Engineer: The target is the J domain of the co-chaperone HscB homolog from Colwellia psychrerythraea. Its site is a mostly helical surface, and the binder is an antibody Fv.

Target sequence: NYFQLFNIEVSFDVDLQQLSSSYQTLQKTVHPDKFAHASEQEQRIAVQKSAQINDAYQTLKNPLQRAEYILVQ

Starting design: VH: QVQLQQPGAELVKPGASVKMSCKASGYIFTLVKITWVKQRPGQGLEWIGDINLFLGFTNYNEKFKSKATLTVDTSSSTAYMQLRSLTSEDSAVYYCAREDLLPEDGNEVEIYWGQGTSVTVSS VL: DIVLTQSPVSLAVSLGQRATISCRASESLLLFGDNELYWYQQKPGQAPKLLIYRASNLESGIPARFSGSGSRTDFTLTIHPVEADDVATYYCQQTFTTPSTFGGGTKLEIK

Co-folded model of the target and the binder:
Amino acid sequence: NYFQLFNIEVSFDVDLQQLSSSYQTLQKTVHPDKFAHASEQEQRIAVQKSAQINDAYQTLKNPLQRAEYILVQ
Amino acid sequence: QVQLQQPGAELVKPGASVKMSCKASGYIFTLVKITWVKQRPGQGLEWIGDINLFLGFTNYNEKFKSKATLTVDTSSSTAYMQLRSLTSEDSAVYYCAREDLLPEDGNEVEIYWGQGTSVTVSS
Amino acid sequence: DIVLTQSPVSLAVSLGQRATISCRASESLLLFGDNELYWYQQKPGQAPKLLIYRASNLESGIPARFSGSGSRTDFTLTIHPVEADDVATYYCQQTFTTPSTFGGGTKLEIK
Repeated sequence: NYFQLFNIEVSFDVDLQQLSSSYQTLQKTVHPDKFAHASEQEQRIAVQKSAQINDAYQTLKNPLQRAEYILVQ
Repeated sequence: QVQLQQPGAELVKPGASVKMSCKASGYIFTLVKITWVKQRPGQGLEWIGDINLFLGFTNYNEKFKSKATLTVDTSSSTAYMQLRSLTSEDSAVYYCAREDLLPEDGNEVEIYWGQGTSVTVSS
Repeated sequence: DIVLTQSPVSLAVSLGQRATISCRASESLLLFGDNELYWYQQKPGQAPKLLIYRASNLESGIPARFSGSGSRTDFTLTIHPVEADDVATYYCQQTFTTPSTFGGGTKLEIK
């Protein structure tokens, strides 16, 4: 789930600074320079993971979207 | 707190295969990279490869692609390396290491090393 | 492959003095503001022990007499003051690109 991705507890209240810091750390992991010598498939996976990290971040950053995500779970 | 448990020694015959484990205490997180390193007696450290569990792919040193296979069983928190077609050149200590890709303190690097498995290839 | 060349291959240093170990990379290790270079200490029969991450950051639990410096291709591990417990072999490692590589090692002895 999105909270596990950022190594935080499931909660309606989220420390946005901590969330932002975890987001930036994860995006560095998929940075294109890390994969400059990787196969096209590996580069595509990194792009897909970057998009997944961003989608999770935007959901948890927004209080309404975060609440909707929790209630659907 | 995190410890990587490796068997201390493996005695194997030439031409055989050996599969060694690297078991993490506690939970395996999907945000880890498991690295394997070879060290022959009196020699330096040699990177074999790693598994990035977040990205879901495995990288090998070309030198070891035909020798080693790296796998992970996330349900048991155990990484494995299989070495095949063993020769005396494979006699070495093999270390596993775990890097947490999103450590609790976001600015630190957390890398945990096993104590190594000594593989001896003899008739 | 990125080659890491360590110098010297060995050195002897008097207790209380400064030890300086060099690691030179064949390509820049700078990635998004961080140098992907790590320093390890290894004593006989033991696993490598991380000292310095990303060129200059001291790992938790490592004494402040260890420090790392440098950028891009030229990196230095400094031990000051040298203590008896520092007798070991020291390795640099790059994780900038696959395959990851280690330097050849530098053996530190007490004179």

Analyst: Every structure and outcome here is a model's prediction, with no binding measurements behind it. HC and LC mark the binder's heavy and light chains, each numbered sequentially. Initially, HC Leu102 nestles among target Phe6, Ser22, Thr25 and Leu26, while HC Phe54, Leu55 and Phe57 cover a patch including target Val30, Phe35 and Ile45. LC Asp34 and Glu36 pair with target Lys28 and Lys34, respectively.

Engineer: What does HC F54L do?

Analyst: It gives a predicted gain and becomes the incumbent, the design that further swaps build on. Phenylalanine touches target Leu5, Val30, Lys49 and Ile53; leucine keeps only Val30, which HC Leu55 now also reaches. The smaller side chain may let the loop settle better.

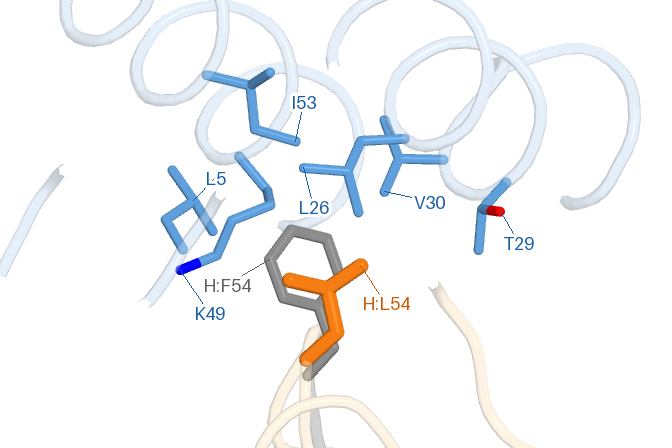
HC F54L near target Val30 and Lys49, with the old side chain gray, the new orange and target residues blue. These views use one predicted model apiece and draw its polar contacts as dashes; only those that persist from model to model count as bonds in the text.

Engineer: And HC L55H + HC L101I + LC L31K + LC F32I?

Analyst: A large predicted loss. The model cannot place this mutant reliably, so its contacts are unknown. Histidine may poorly replace HC Leu55 against greasy target Val30 and Phe35, and LC Lys31 could repel target Lys34.

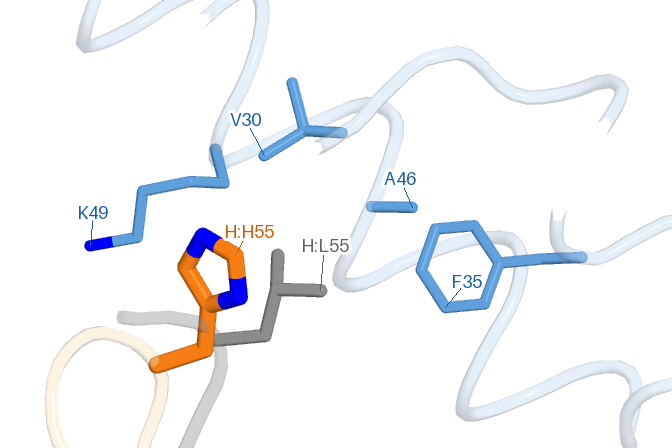
HC L55H, overlaid on the incumbent's pose, beside target Val30 and Phe35.

Engineer: How about HC L54Q + HC L101S + LC L31D + LC T97H?

Analyst: This mutant is far less likely to bind, by the model, and has no dependable pose. Leucines that meet target Val30, Thr29 and Lys34 all turn polar, plausibly sacrificing hydrophobic packing.

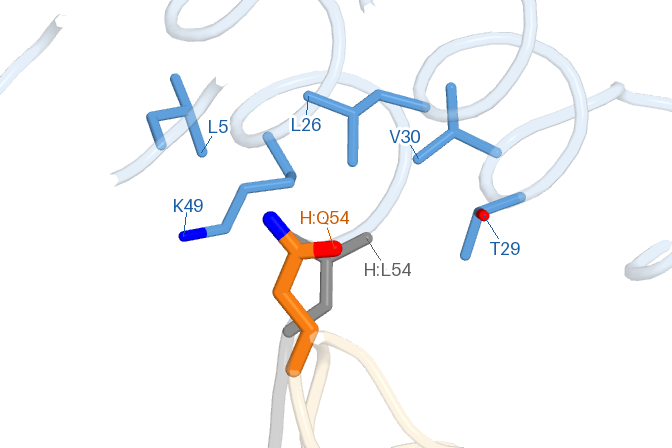
HC L54Q with target Leu26, Thr29 and Val30.

Engineer: What about HC L54Y + HC L55M + HC F57N + HC N59R?

Analyst: The set is predicted to be very harmful, leaving the binder's placement uncertain. It rebuilds the loop covering target Val30, Phe35 and Ile45, perhaps spoiling the fit, though no single swap can be blamed.

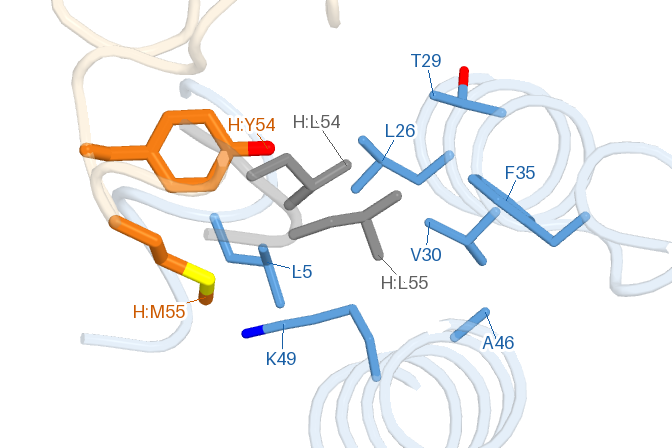
HC L54Y + HC L55M, superimposed on the incumbent's pose, near target Val30 and Phe35.

Engineer: And HC F57Y + HC L102M + LC L31V?

Analyst: They are predicted to be harmless but no better, so the incumbent stays. HC Met102 keeps leucine's partners, as suits a flexible hydrophobic residue. HC Tyr57 leaves target Phe35 and hydrogen-bonds to target Ser39, while LC Val31 loses target Lys34.

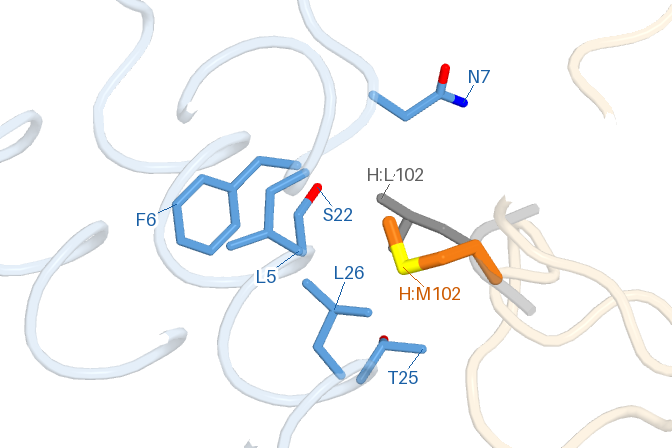
HC L102M among target Phe6, Ser22, Thr25 and Leu26.

Engineer: What comes of HC L55R + HC L102Q + LC F32L + LC T97N?

Analyst: A large predicted loss, with no trustworthy pose. HC Leu55 and Leu102 both occupy hydrophobic surroundings, where burying charged or polar groups is probably costly.

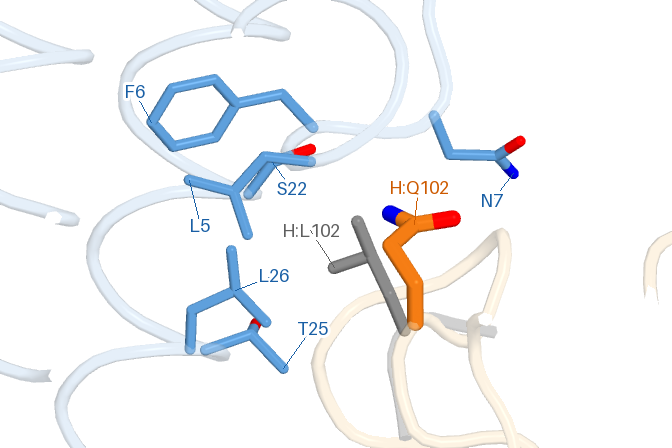
HC L102Q, overlaid on the incumbent's pose, near target Phe6 and Leu26.

Engineer: What about HC I28N alone?

Analyst: It is predicted to be helpful and is kept. Neither side chain touches the target consistently, so the contacts do not explain the gain.

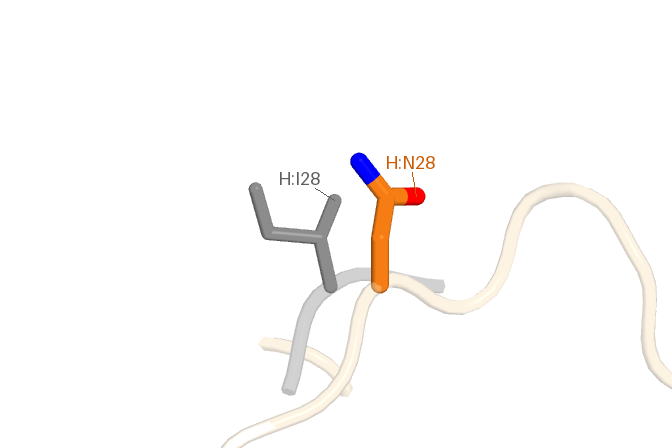
HC I28N, with no target residue close enough to draw.

Engineer: And LC F96R?

Analyst: The modelled interface deteriorates, so the incumbent stands. Phenylalanine's contact with target His37 gives way to a salt bridge with target Asp33. The pose shifts, separating HC Leu54 from target Val30 and breaking HC Leu101's backbone hydrogen bond to target Thr29, which may outweigh the new pairing.

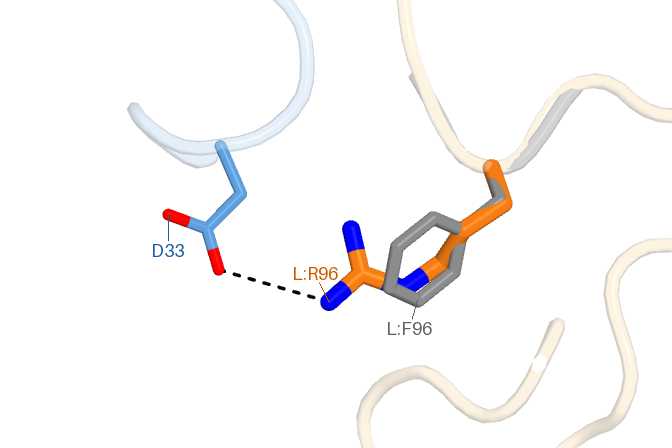
LC F96R beside target Asp33, with the old binder superimposed on the new pose.

Engineer: How does HC G106L + LC F32M + LC T95D fare?

Analyst: The prediction is about level, and the mutant is set aside. HC Leu106 lies against target Ser21, Ser22 and Thr25, where glycine only grazes Thr25. LC Met32 exchanges target Asp33 for Lys28, and LC Asp95 makes a backbone hydrogen bond to target Lys34. Losses at target Thr29 and His37 may offset these additions.

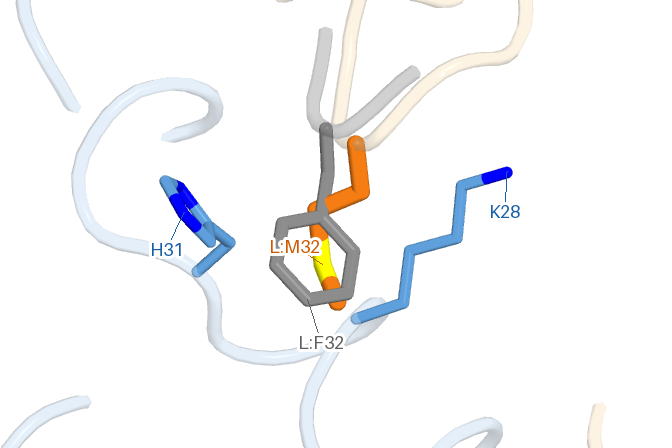
LC F32M near target Lys28 and His31, with the old binder overlaid on the new pose.

Engineer: What about HC G106L + LC F32M + LC T95D + LC F96R?

Analyst: The modelled interface improves, making this the incumbent. LC Arg96 now hydrogen-bonds to the backbone of target Asp33, LC Asp95 adds a salt bridge to target Lys34, and LC Met32 also reaches target Gln27. Arginine, harmful alone, helps alongside the otherwise neutral trio, so its value appears to depend on its neighbors.

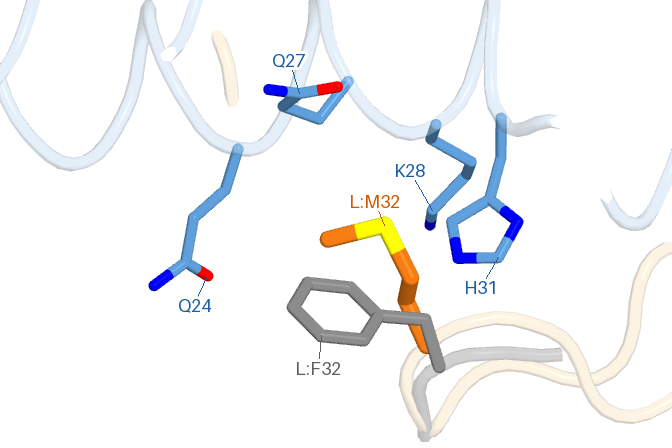
LC F32M near target Gln27, Lys28 and His31, with the old binder overlaid on the new pose.

Engineer: And HC T30S + HC F57T + LC P99V?

Analyst: This mutant is more likely to bind, by the model, and takes over. HC Thr57 keeps target Ile45 but gives up Phe35 and Glu42; the other swapped residues make no lasting contact. HC Leu54 trades target Val30 for Lys49, and HC Asn28 hydrogen-bonds to target Gln4's backbone. That resettling may help, but the credit cannot be divided.

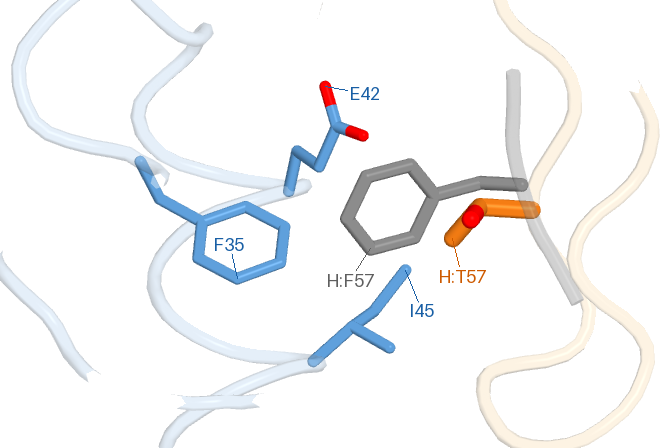
HC F57T beside target Phe35, Glu42 and Ile45.

Engineer: What does HC L54F + HC L102N + LC L31Y + LC T97S do?

Analyst: The modelled interface deteriorates sharply, although both new aromatics broaden their contacts. HC Asn102 hydrogen-bonds to target Leu5 and Ser22 but abandons Phe6 and Thr25, and LC Ser97 loses target His37. The hydrogen bonds may not repay the lost packing.

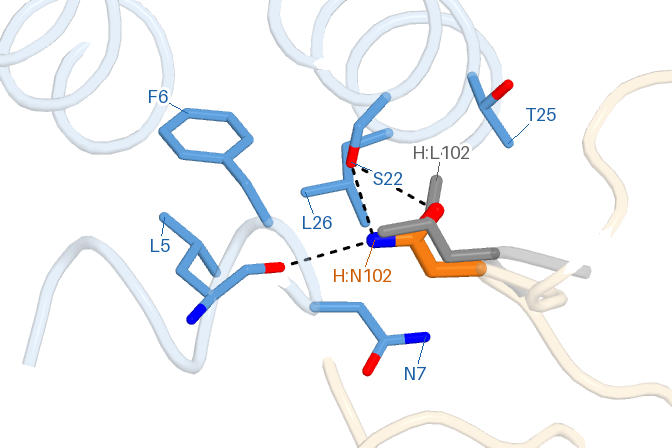
HC L102N among target Leu5, Phe6, Ser22 and Leu26.

Engineer: And HC L102I + LC E27D + LC L31F + LC D95R?

Analyst: Together they are predicted to be very harmful. LC Arg95 keeps the backbone hydrogen bond to target Lys34, but reversing the charge removes the salt bridge. HC Ile102, branched differently from leucine, gains target Asn7 and loses Thr25. Either change could contribute.

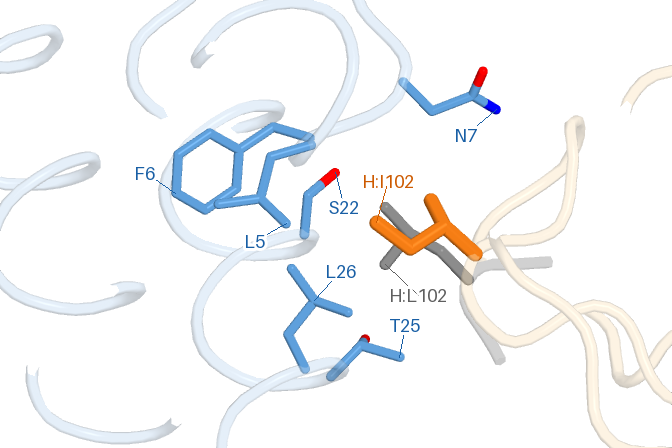
HC L102I with target Phe6, Asn7 and Thr25.

Engineer: How about HC L54F + LC E36Y + LC T97A?

Analyst: A predicted loss. HC Phe54 reaches more of the target, but LC Tyr36 forfeits the salt bridge to target Lys28, and LC Ala97 leaves target His37. LC Asp95's bridge to target Lys34 also disappears, so weaker charge pairing is a plausible cause.

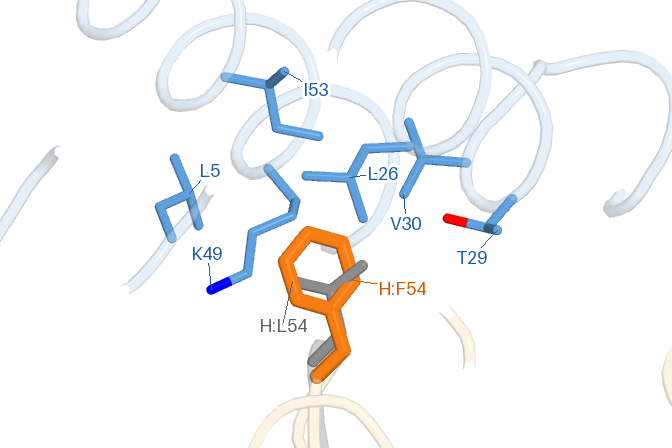
HC L54F near target Leu5, Leu26, Lys49 and Ile53.

Engineer: What about HC E108K?

Analyst: Little changes in the prediction, and the swap is dropped. Neither residue engages the target, although HC Asn28 loses its bond to target Gln4.

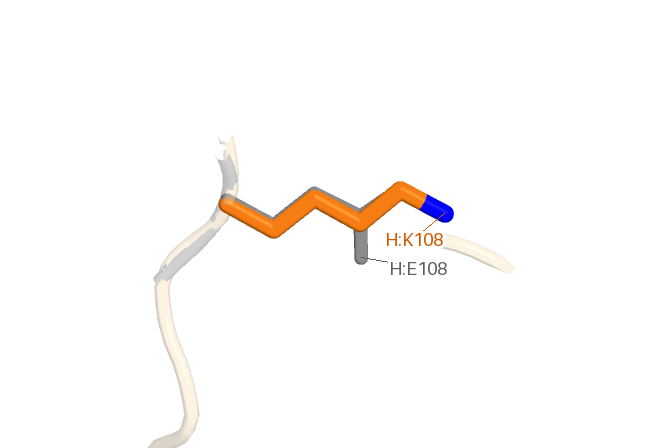
HC E108K, with no target residue in drawing range.

Engineer: And LC E59A?

Analyst: It is predicted to be harmless, without displacing the incumbent. The position has no stable target contact before or after, so its charge probably matters little.

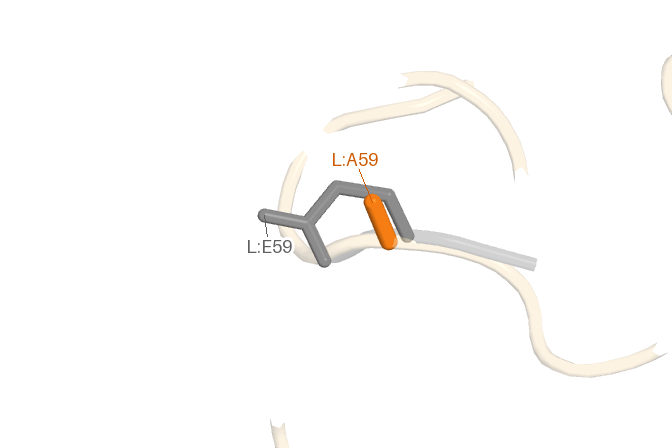
LC E59A, with no target residue near enough to show.

Engineer: What does HC K33I + HC T58I + HC D100N + HC E104P do?

Analyst: It brings a predicted gain and is carried forward. None of the new residues holds a target contact, but replacing HC Lys33 removes a positive charge near target Lys34, and HC Leu102 now also touches target Asn7. Relieved repulsion is a reasonable inference, though no mutant isolates it.

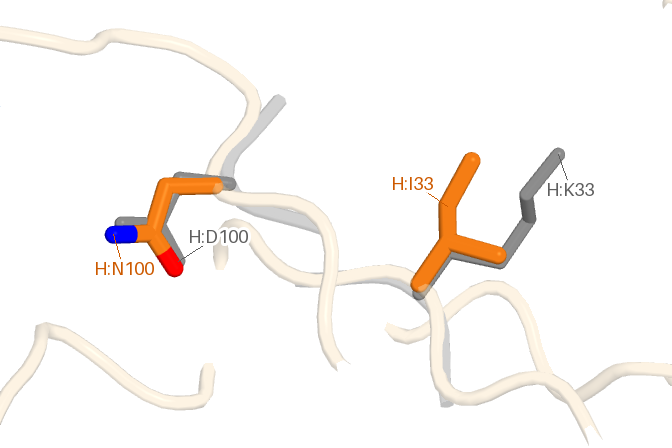
HC K33I + HC D100N, with no target residue close enough to draw.

Engineer: Which design is best overall?

Analyst: That one, which is far more likely to bind than the start, by the model. It carries HC I28N + T30S + K33I + F54L + F57T + T58I + D100N + E104P + G106L and LC F32M + T95D + F96R + P99V.

Final design: VH: QVQLQQPGAELVKPGASVKMSCKASGYNFSLVIITWVKQRPGQGLEWIGDINLLLGTINYNEKFKSKATLTVDTSSSTAYMQLRSLTSEDSAVYYCARENLLPPDLNEVEIYWGQGTSVTVSS VL: DIVLTQSPVSLAVSLGQRATISCRASESLLLMGDNELYWYQQKPGQAPKLLIYRASNLESGIPARFSGSGSRTDFTLTIHPVEADDVATYYCQQDRTTVSTFGGGTKLEIK

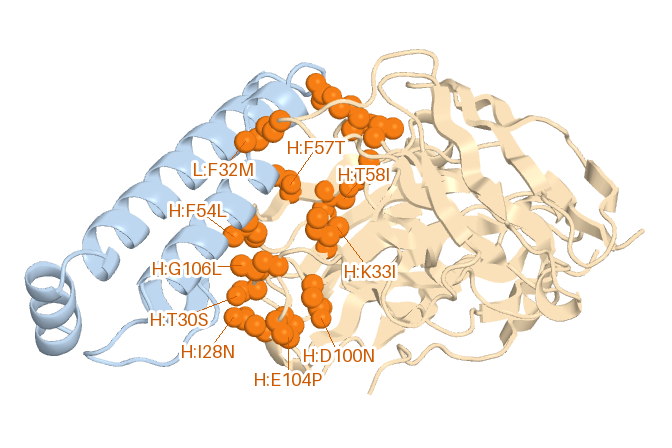
The final complex, with the target pale blue, the binder pale orange and side chains changed from the start as orange spheres.

Engineer: What does this target want from a binder?

Analyst: The predictions favor medium-sized hydrophobic residues on the heavy chain: HC Leu102 against target Phe6 and Leu26, HC Leu55 against target Val30 and Phe35, and HC Leu101 against target Thr29. Methionine appears tolerable at HC 102. Bigger need not be better, since leucine beats phenylalanine at HC 54 and threonine suffices at HC 57.

They also favor acidic partners for the target's lysines: LC Asp34 and Glu36 for Lys28, and LC Asp95 for Lys34. LC Arg96 helps only with its accompanying swaps.

They argue against making the central leucines polar, breaking those salt bridges, or placing a positive charge at HC 33 or LC 95, near target Lys34. Those warnings all come from combined swaps, so each position's share remains uncertain.